User: The target is a bacterial DUF7508 domain-containing protein.

Target sequence: MPIRKPWISFDPSQLRRLPAALGVYELGDEEGNVIYIGCAGGRDAFGLRGRIAHHFDPAQESNPVIRERARLYRYEVNSSYMTRWSELLTLYREEHGRLPEGNEAAPGELPPLGRFHWTRQG

Starting nanobody, numbered sequentially along the chain: QVQLQESGGGLVQAGGSLRLSCAASAALSDSDSVGWYRQAPGKERAAAAAAISGGPDKAADSVKGRFTISRDNAKNTVYLQMNSLKPEDTAVYYCAALRIGTTVRWYWGQGTQVTVSS

This is the structural model for those sequences.
Amino acid sequence: MPIRKPWISFDPSQLRRLPAALGVYELGDEEGNVIYIGCAGGRDAFGLRGRIAHHFDPAQESNPVIRERARLYRYEVNSSYMTRWSELLTLYREEHGRLPEGNEAAPGELPPLGRFHWTRQG
Amino acid sequence: QVQLQESGGGLVQAGGSLRLSCAASAALSDSDSVGWYRQAPGKERAAAAAAISGGPDKAADSVKGRFTISRDNAKNTVYLQMNSLKPEDTAVYYCAALRIGTTVRWYWGQGTQVTVSS
Repeated sequence: MPIRKPWISFDPSQLRRLPAALGVYELGDEEGNVIYIGCAGGRDAFGLRGRIAHHFDPAQESNPVIRERARLYRYEVNSSYMTRWSELLTLYREEHGRLPEGNEAAPGELPPLGRFHWTRQG
Repeated sequence: QVQLQESGGGLVQAGGSLRLSCAASAALSDSDSVGWYRQAPGKERAAAAAAISGGPDKAADSVKGRFTISRDNAKNTVYLQMNSLKPEDTAVYYCAALRIGTTVRWYWGQGTQVTVSS
């Protein structure tokens, strides 16, 4: 099931309130279209806070889709972030026939999608 | 603009200890999150330990009980105490800070090599 939370506009004061927890998130463009689906895992020292903040620091964000288009974010604290991340990507691909543009711009950052891939082939 | 510089790396035998220091060129406050990342040969950079603004300190499962982050704001310095070192702790260690003010700024050190011999 998709993340069922309102979009949050990028605002540094709101980013300071983000939990430094494990979880998943989506980035949206100005119109509220999902452009990237990501996660904060054990490799992220500052959790969701650091991972999402990274996307809004132009000196750090190398993904051209994210850098140019990201305006909104929403997140879900979830210790089972790998499974949830794969689920969100699969749901998006089932609905749109492809992954979000930001994820396609960074294919080395995708989870294994083999099982979900097979169910879609149907 | 804040510059971070690590020191204290080197060669140490397994079971030994090292203390890494990260000197900041300007004051860091308790509102900044600070942390240590490491990158082992052939692996992606990953978190080792962090002091989270407004939250508890964190450590990766692989180093819990062995690594302790601390900070001395009077000296603008962050420390990583590494005990019971293992060869798999061999990596370049990077200090990082996340400041969320009117803008978002990440600061990174240049890294210090830690090599743990068996």

Model: All structures and binding outcomes here are computed, not measured.

User: How would you describe the impact of changing the nanobody's Gly35 to Arg, Ile100 to Leu and Gly101 to Thr?

Model: Strongly negative, most likely, so the starting design remains the current lead. In CDR3, Ile100 originally rests against target Pro12, Leu15, Arg16 and Arg49, and its backbone and Gly101's hydrogen-bond to Arg16. Gly35, in CDR1, lies close to target Phe46, where arginine may not fit. The variant has no reliable pose, so the cause is uncertain.

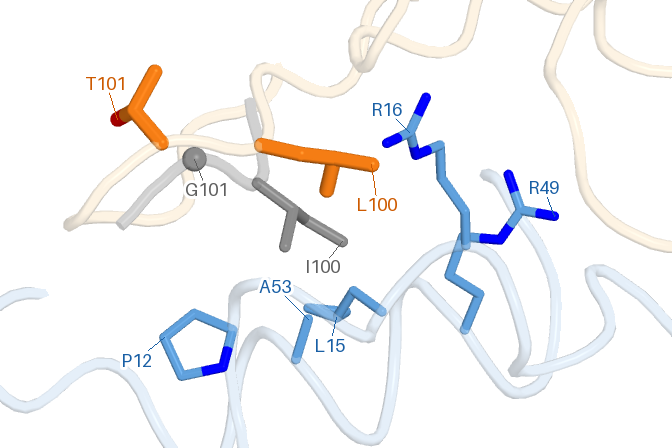
Ile100 to Leu and Gly101 to Thr near target Pro12, Leu15 and Arg16, with old side chains gray, new ones orange and target residues blue. These views use one predicted model apiece and draw its polar contacts as dashes; a bond that most other predictions lack is treated as absent in the text.

User: Is the Ser33 to Asp variant worth pursuing?

Model: Yes, it is predicted to bind better and becomes the current lead. This CDR1 position keeps its contact with target Phe46 and adds a salt bridge to target Arg49, a pairing of charges that serine cannot offer and the likely source of the gain. The nanobody's Leu98 also settles against that arginine.

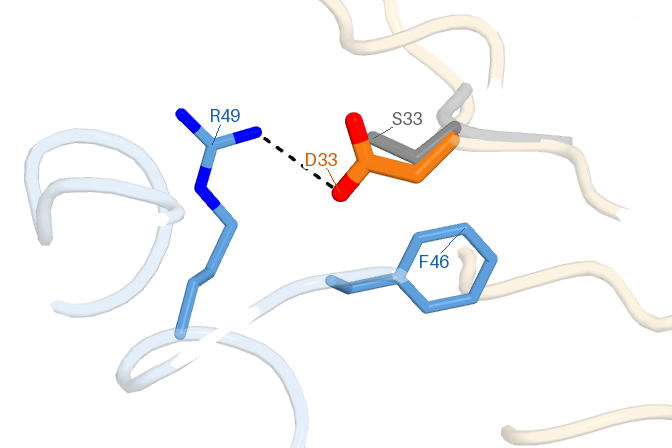
Ser33 to Asp beside target Phe46 and Arg49.

User: Would Thr103 to Ile, Val104 to Ala and Trp106 to Met be a step backward?

Model: No, a predicted step forward, and all three are kept. In CDR3, Met106 retains tryptophan's contacts with target Phe46 and Gly50, gives up His54 and reaches Ala45. A flexible, nonpolar chain may suit that surface. Ala104 touches the target more lightly than valine, and position 103 still only brushes target Pro12. No single change can be credited.

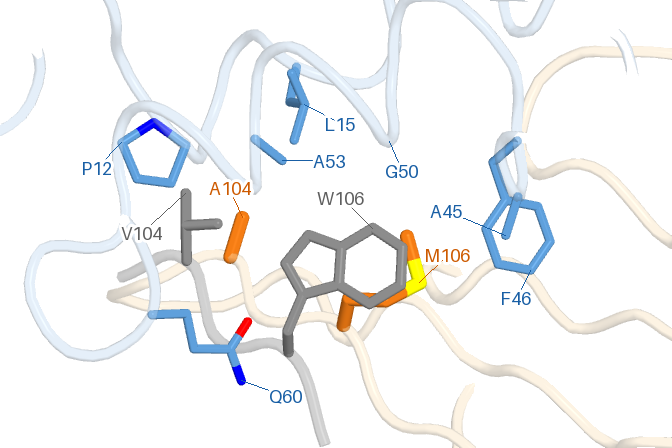
Trp106 to Met and Val104 to Ala, with target Pro12, Ala45, Phe46 and Ala53.

User: Tell me whether Asp33 to Tyr, Ala50 to Met, Ile52 to Val and Met106 to Lys leave the nanobody binding better or worse than the current lead.

Model: Much worse, by prediction, so the current lead stays. Tyr33 hydrogen-bonds to target Arg16's backbone but forfeits the salt bridge. In CDR2, Met50 meets target Ala20 and Phe46, while the shortened Val52 lets go of both. Lys106 keeps target Ala45 but loses Phe46 and Gly50, perhaps because a charge suits that nonpolar patch poorly.

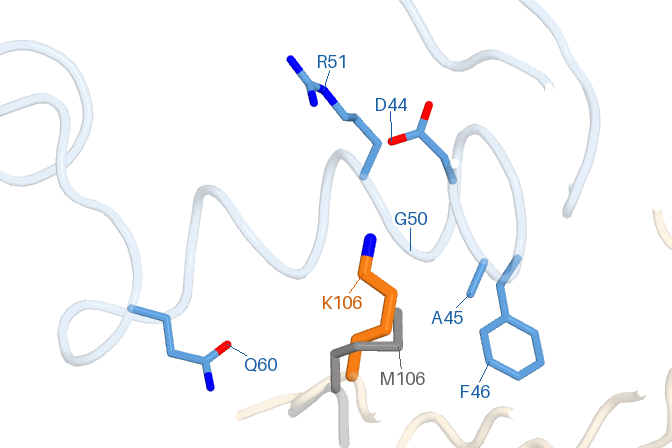
Met106 to Lys near target Ala45, Phe46 and Gly50.

User: Is the variant with Leu28 to Ile, Ser31 to Gly, Ala96 to Val and Thr102 to Ala worse at binding than the current lead?

Model: No, it is predicted to be better, and all four carry forward. At the base of CDR3, Val96 adds target Ala45 to alanine's contact with Phe46, plausibly filling nonpolar space. Position 31 keeps its backbone hydrogen bond to target Arg16, 102 still grazes target Pro12, and 28 makes no lasting contact. Val96 is the visible difference, though its effect isn't isolated.

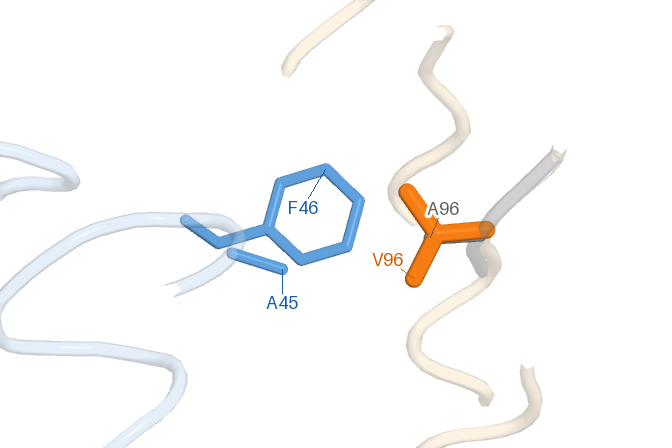
Ala96 to Val beside target Ala45 and Phe46.

User: What impact do Ile100 to Gly, Ile103 to Val, Ala104 to Tyr and Arg105 to Phe have?

Model: Very negative, most likely, leaving the current lead in place. Gly100 loses isoleucine's snug contact with target Leu15 and Arg16, and Phe105 cannot keep arginine's salt bridge to target Asp57. The nanobody shifts, bringing Phe105 against target Phe10, Pro12 and Phe56, and Val103 and Tyr104 toward target Pro58. These new contacts apparently fail to compensate.

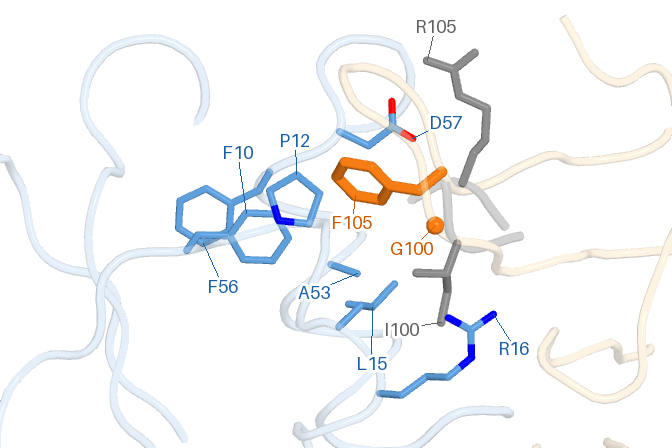
Arg105 to Phe and Ile100 to Gly, with target Phe10, Leu15, Arg16 and Asp57.

User: Are Ser53 to Ala, Leu98 to Ile and Arg105 to Lys worth pursuing?

Model: No, predicted binding is far worse, and they are dropped. Ala53 in CDR2 loses serine's contact with target Arg16 and its backbone hydrogen bond to target Arg49. Ile98 keeps target Phe46 but no longer reaches the target's Arg49 and Ala53. Lys105, though still positive, loses the salt bridge to target Asp57. Shape and reach seem to matter even between similar side chains.

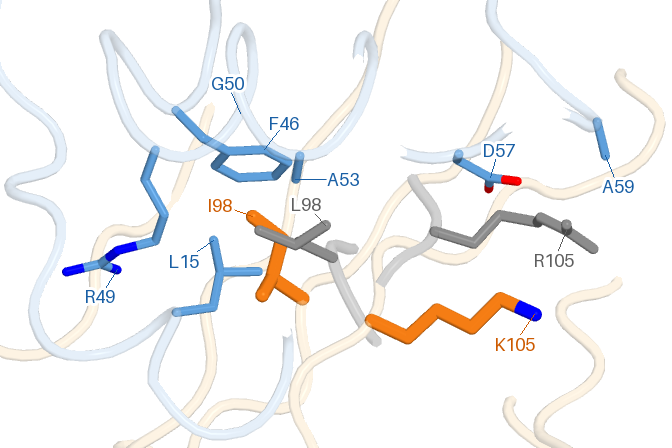
Leu98 to Ile and Arg105 to Lys, with target Phe46, Arg49, Ala53 and Asp57.

User: Would Ile103 to Trp, Ala104 to Trp and Met106 to Tyr set the binder back?

Model: Yes, modelled binding worsens sharply, so the current lead holds. Trp103 finds no stable partner, while Trp104 turns alanine's light touch into close contact with target Phe10, Pro12, Ala53, Phe56 and Asp57. Tyr106 trades target Ala45 for His54, and the nanobody's Asp33 fits less closely against target Arg49. The rings may disturb the fit, but the contacts don't fully explain so large a drop.

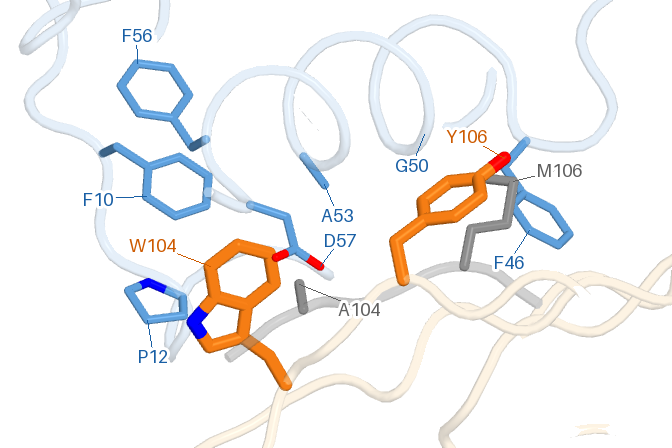
Met106 to Tyr and Ala104 to Trp, with target Phe10, Pro12, Phe46 and Gly50.

User: With Gly35 to Arg, Ser53 to Thr, Gly54 to Ser and Arg105 to Gly, does the nanobody bind better or worse than the current lead?

Model: Far worse, the predictions say, and none is kept. The complex is too uncertain to read new contacts from. Gly105 removes the side chain that pairs with target Asp57, the CDR2 changes alter a stretch beside target Arg16, and Arg35 again puts bulk near target Phe46. Any could contribute.

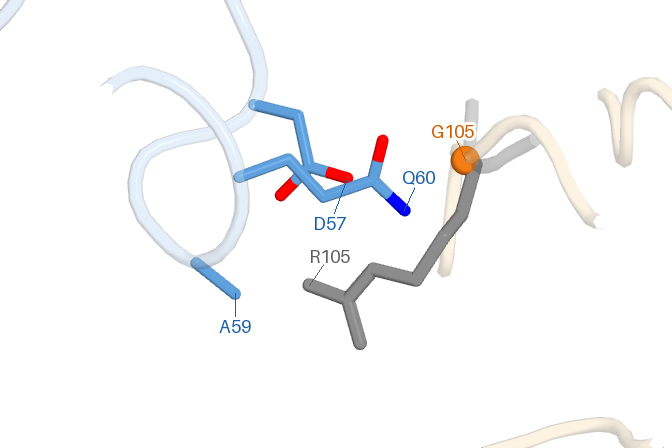
Arg105 to Gly near target Asp57, Ala59 and Gln60.

User: Is a variant with Leu98 to Arg, Ile103 to Pro and Ala104 to Arg worse than the current lead?

Model: Yes, much worse in the predictions, so it is set aside. No dependable binding pose emerges. Leu98 normally nestles among target Phe46, Arg49 and Ala53, so arginine there could bury a charge beside another positive one. Positions 103 and 104 only skim the target in the current lead, but proline may bend the loop and Arg104 adds further charge.

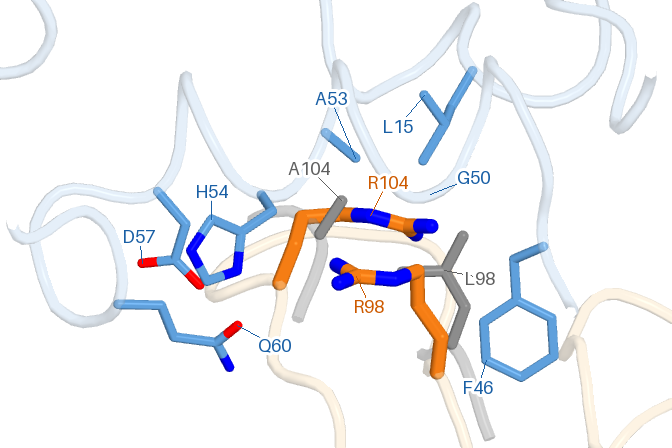
Leu98 to Arg and Ala104 to Arg, with target Leu15, Phe46, Ala53 and Asp57.

User: How would you describe the effect of Gly35 to Ile, Leu98 to Thr, Ile100 to Ser and Gly101 to Phe?

Model: Most likely very negative, and the current lead stands. The variant can't be placed on the target with confidence. Small polar residues replace Leu98 and Ile100, which presumably uncovers the surface from target Phe46 across to Leu15. Meanwhile, bulky side chains replace glycines lying near target Phe46 and Pro12.

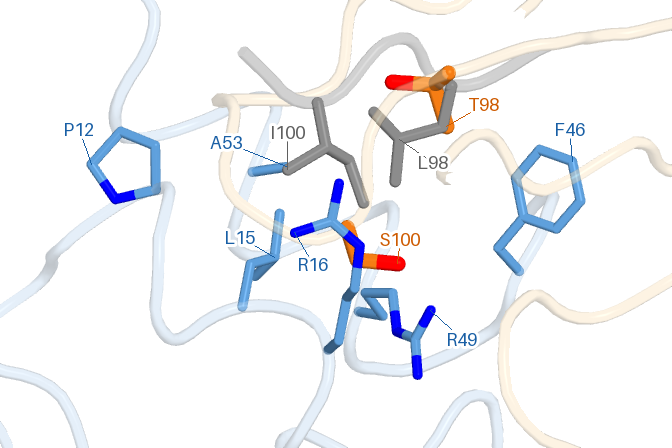
Leu98 to Thr and Ile100 to Ser, laid onto the earlier design's pose, with target Leu15, Arg16, Phe46 and Arg49.

User: Is Asp33 to Tyr worth pursuing on its own?

Model: No, it is predicted to bind worse, so aspartate stays. Tyrosine still lies against target Phe46 and Arg49 but cannot form the salt bridge. The nanobody's own Asp57 pairs with that arginine instead, while its Ile52 loses target Ala20 and Phe46, and its Gly31 loses the hydrogen bond to target Arg16. A ring seems a poor substitute for a compact acid.

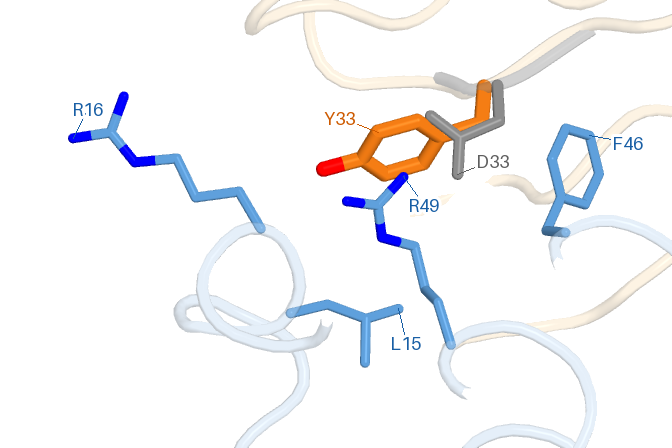
Asp33 to Tyr near target Arg16, Phe46 and Arg49.

User: Would Gly35 to Glu, Gly54 to Lys and Ala104 to Asn be a step backward?

Model: Yes, a large one by prediction, so they are discarded. Glu35 presses against target Phe46 and hydrogen-bonds to its backbone, and Asn104 bonds to target Pro12's backbone. Lys54 loses glycine's faint contact with target Arg16. The pose moves, and the nanobody's Tyr37 and Ser53 lose their hydrogen bonds to target Phe46 and Arg49. Position 35 may have little room for a side chain.

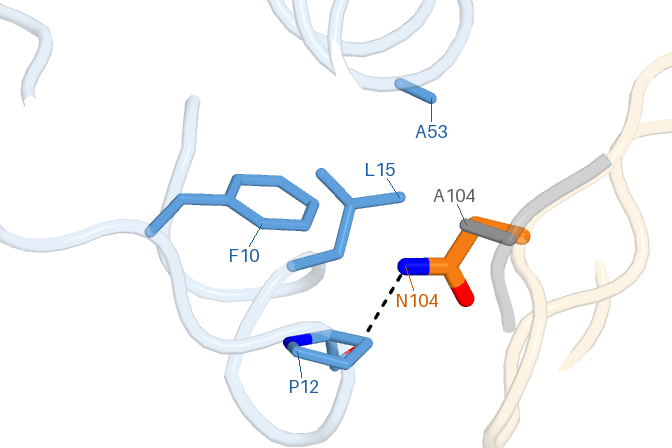
Ala104 to Asn near target Pro12, Leu15 and Ala53.

User: Tell me how a variant with Gly31 to Trp, Ala97 to Trp, Arg105 to Trp and Met106 to Gln compares with the current lead.

Model: It binds much worse, as modelled, and the current lead is unchanged. Trp31 leans on target Arg16 but loses the backbone hydrogen bond, and Trp97 grazes target Phe46 just as alanine does. Trp105 touches target Asp57 with no charge to match it. Polar Gln106 gives up methionine's hold on target Ala45 and Phe46. Extra bulk apparently cannot replace those interactions.

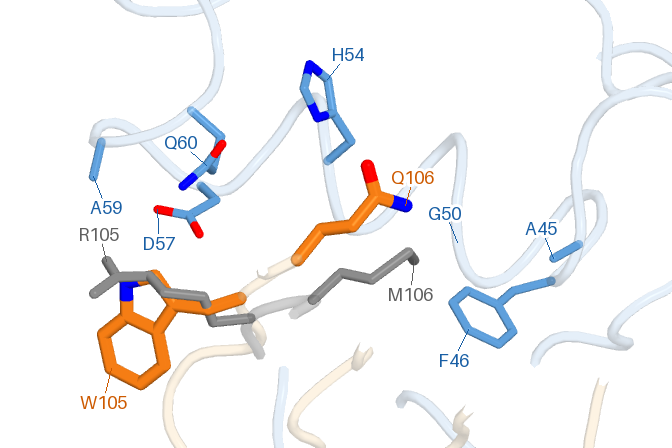
Arg105 to Trp and Met106 to Gln, with target Ala45, Phe46 and Asp57.

User: Does a variant with Asp33 to Phe, Gly54 to Lys, Leu98 to Asn and Gly101 to Ile bind worse than the current lead?

Model: Yes, it is expected to be far worse and isn't kept. Phe33 reaches target Ala20 but sacrifices the salt bridge. Asn98 hydrogen-bonds to target Arg49 yet loses leucine's nonpolar contact with it and with target Ala53. Lys54 has no steady partner, and Ile101 merely brushes target Pro12, like glycine. The new hydrogen bonding seems insufficient to offset those losses.

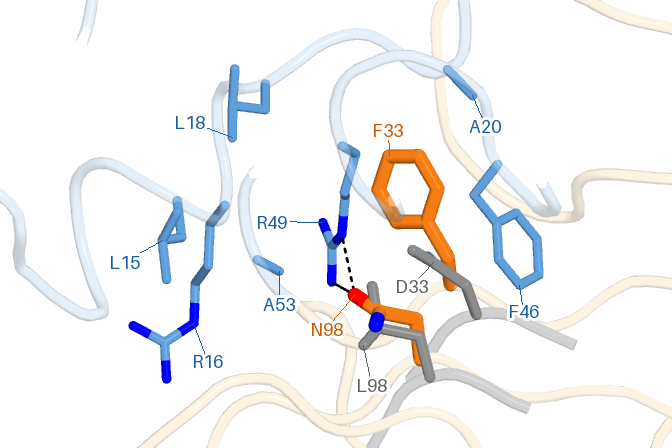
Leu98 to Asn and Asp33 to Phe, with target Ala20, Phe46, Arg49 and Ala53.

User: What is the impact of Asp33 to Ala?

Model: Negative, most likely, so Asp33 remains. Alanine keeps target Phe46 but loses Arg49 altogether. Hydrogen bonds from the nanobody's Ser53, Lys58 and Ile100 to the target also disappear. Since serine, tyrosine and alanine each fare worse than aspartate in direct comparisons, the negative charge probably matters more than size.

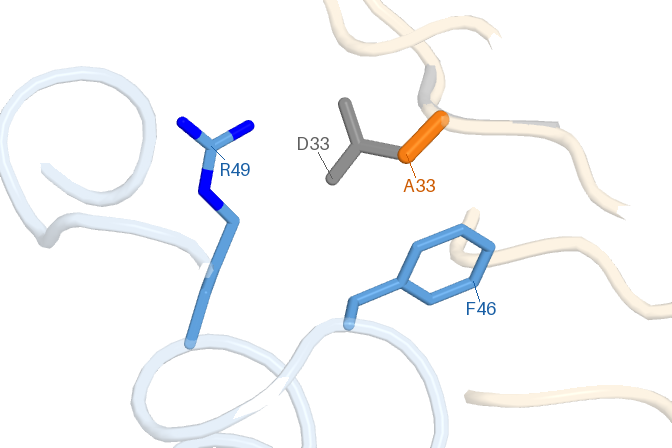
Asp33 to Ala beside target Phe46 and Arg49.

User: Which design comes out best overall?

Model: The one from round five, combining Leu28 to Ile, Ser31 to Gly, Ser33 to Asp, Ala96 to Val, Thr102 to Ala, Thr103 to Ile, Val104 to Ala and Trp106 to Met. It is predicted to bind far better than the start, with a confidently modelled interface.

Its sequence: QVQLQESGGGLVQAGGSLRLSCAASAAISDGDDVGWYRQAPGKERAAAAAAISGGPDKAADSVKGRFTISRDNAKNTVYLQMNSLKPEDTAVYYCVALRIGAIARMYWGQGTQVTVSS

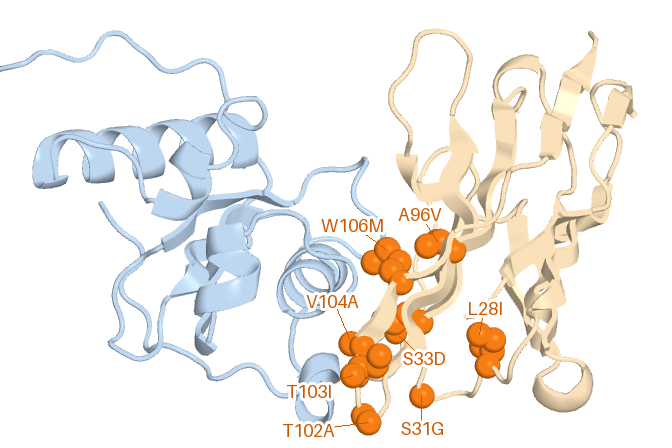
The whole final complex, with the target pale blue, the nanobody pale orange and side chains that differ from the start as orange spheres.

User: What does this target want from a binder?

Model: The predictions favor nonpolar cover around the target's Ala45 and Phe46 loop, supplied by nanobody Tyr37, Ile52, Val96, Leu98 and Met106. Ile100 extends that cover to the helix bearing target Leu15 and Arg16.

They also favor matched charges: nanobody Asp33 against target Arg49, the best-supported single choice, and nanobody Arg105 against target Asp57. The backbones of nanobody Gly31 and Ile100 hydrogen-bond to target Arg16, and that of Ser53 to target Arg49.

In the nanobody, they disfavor losing the acid at 33, adding a side chain at 35, placing polar or charged residues at 98 or 106, shrinking Ile100, replacing Arg105 and putting large residues at 104. Apart from position 33, these cautions come from combined changes, so each is an inference.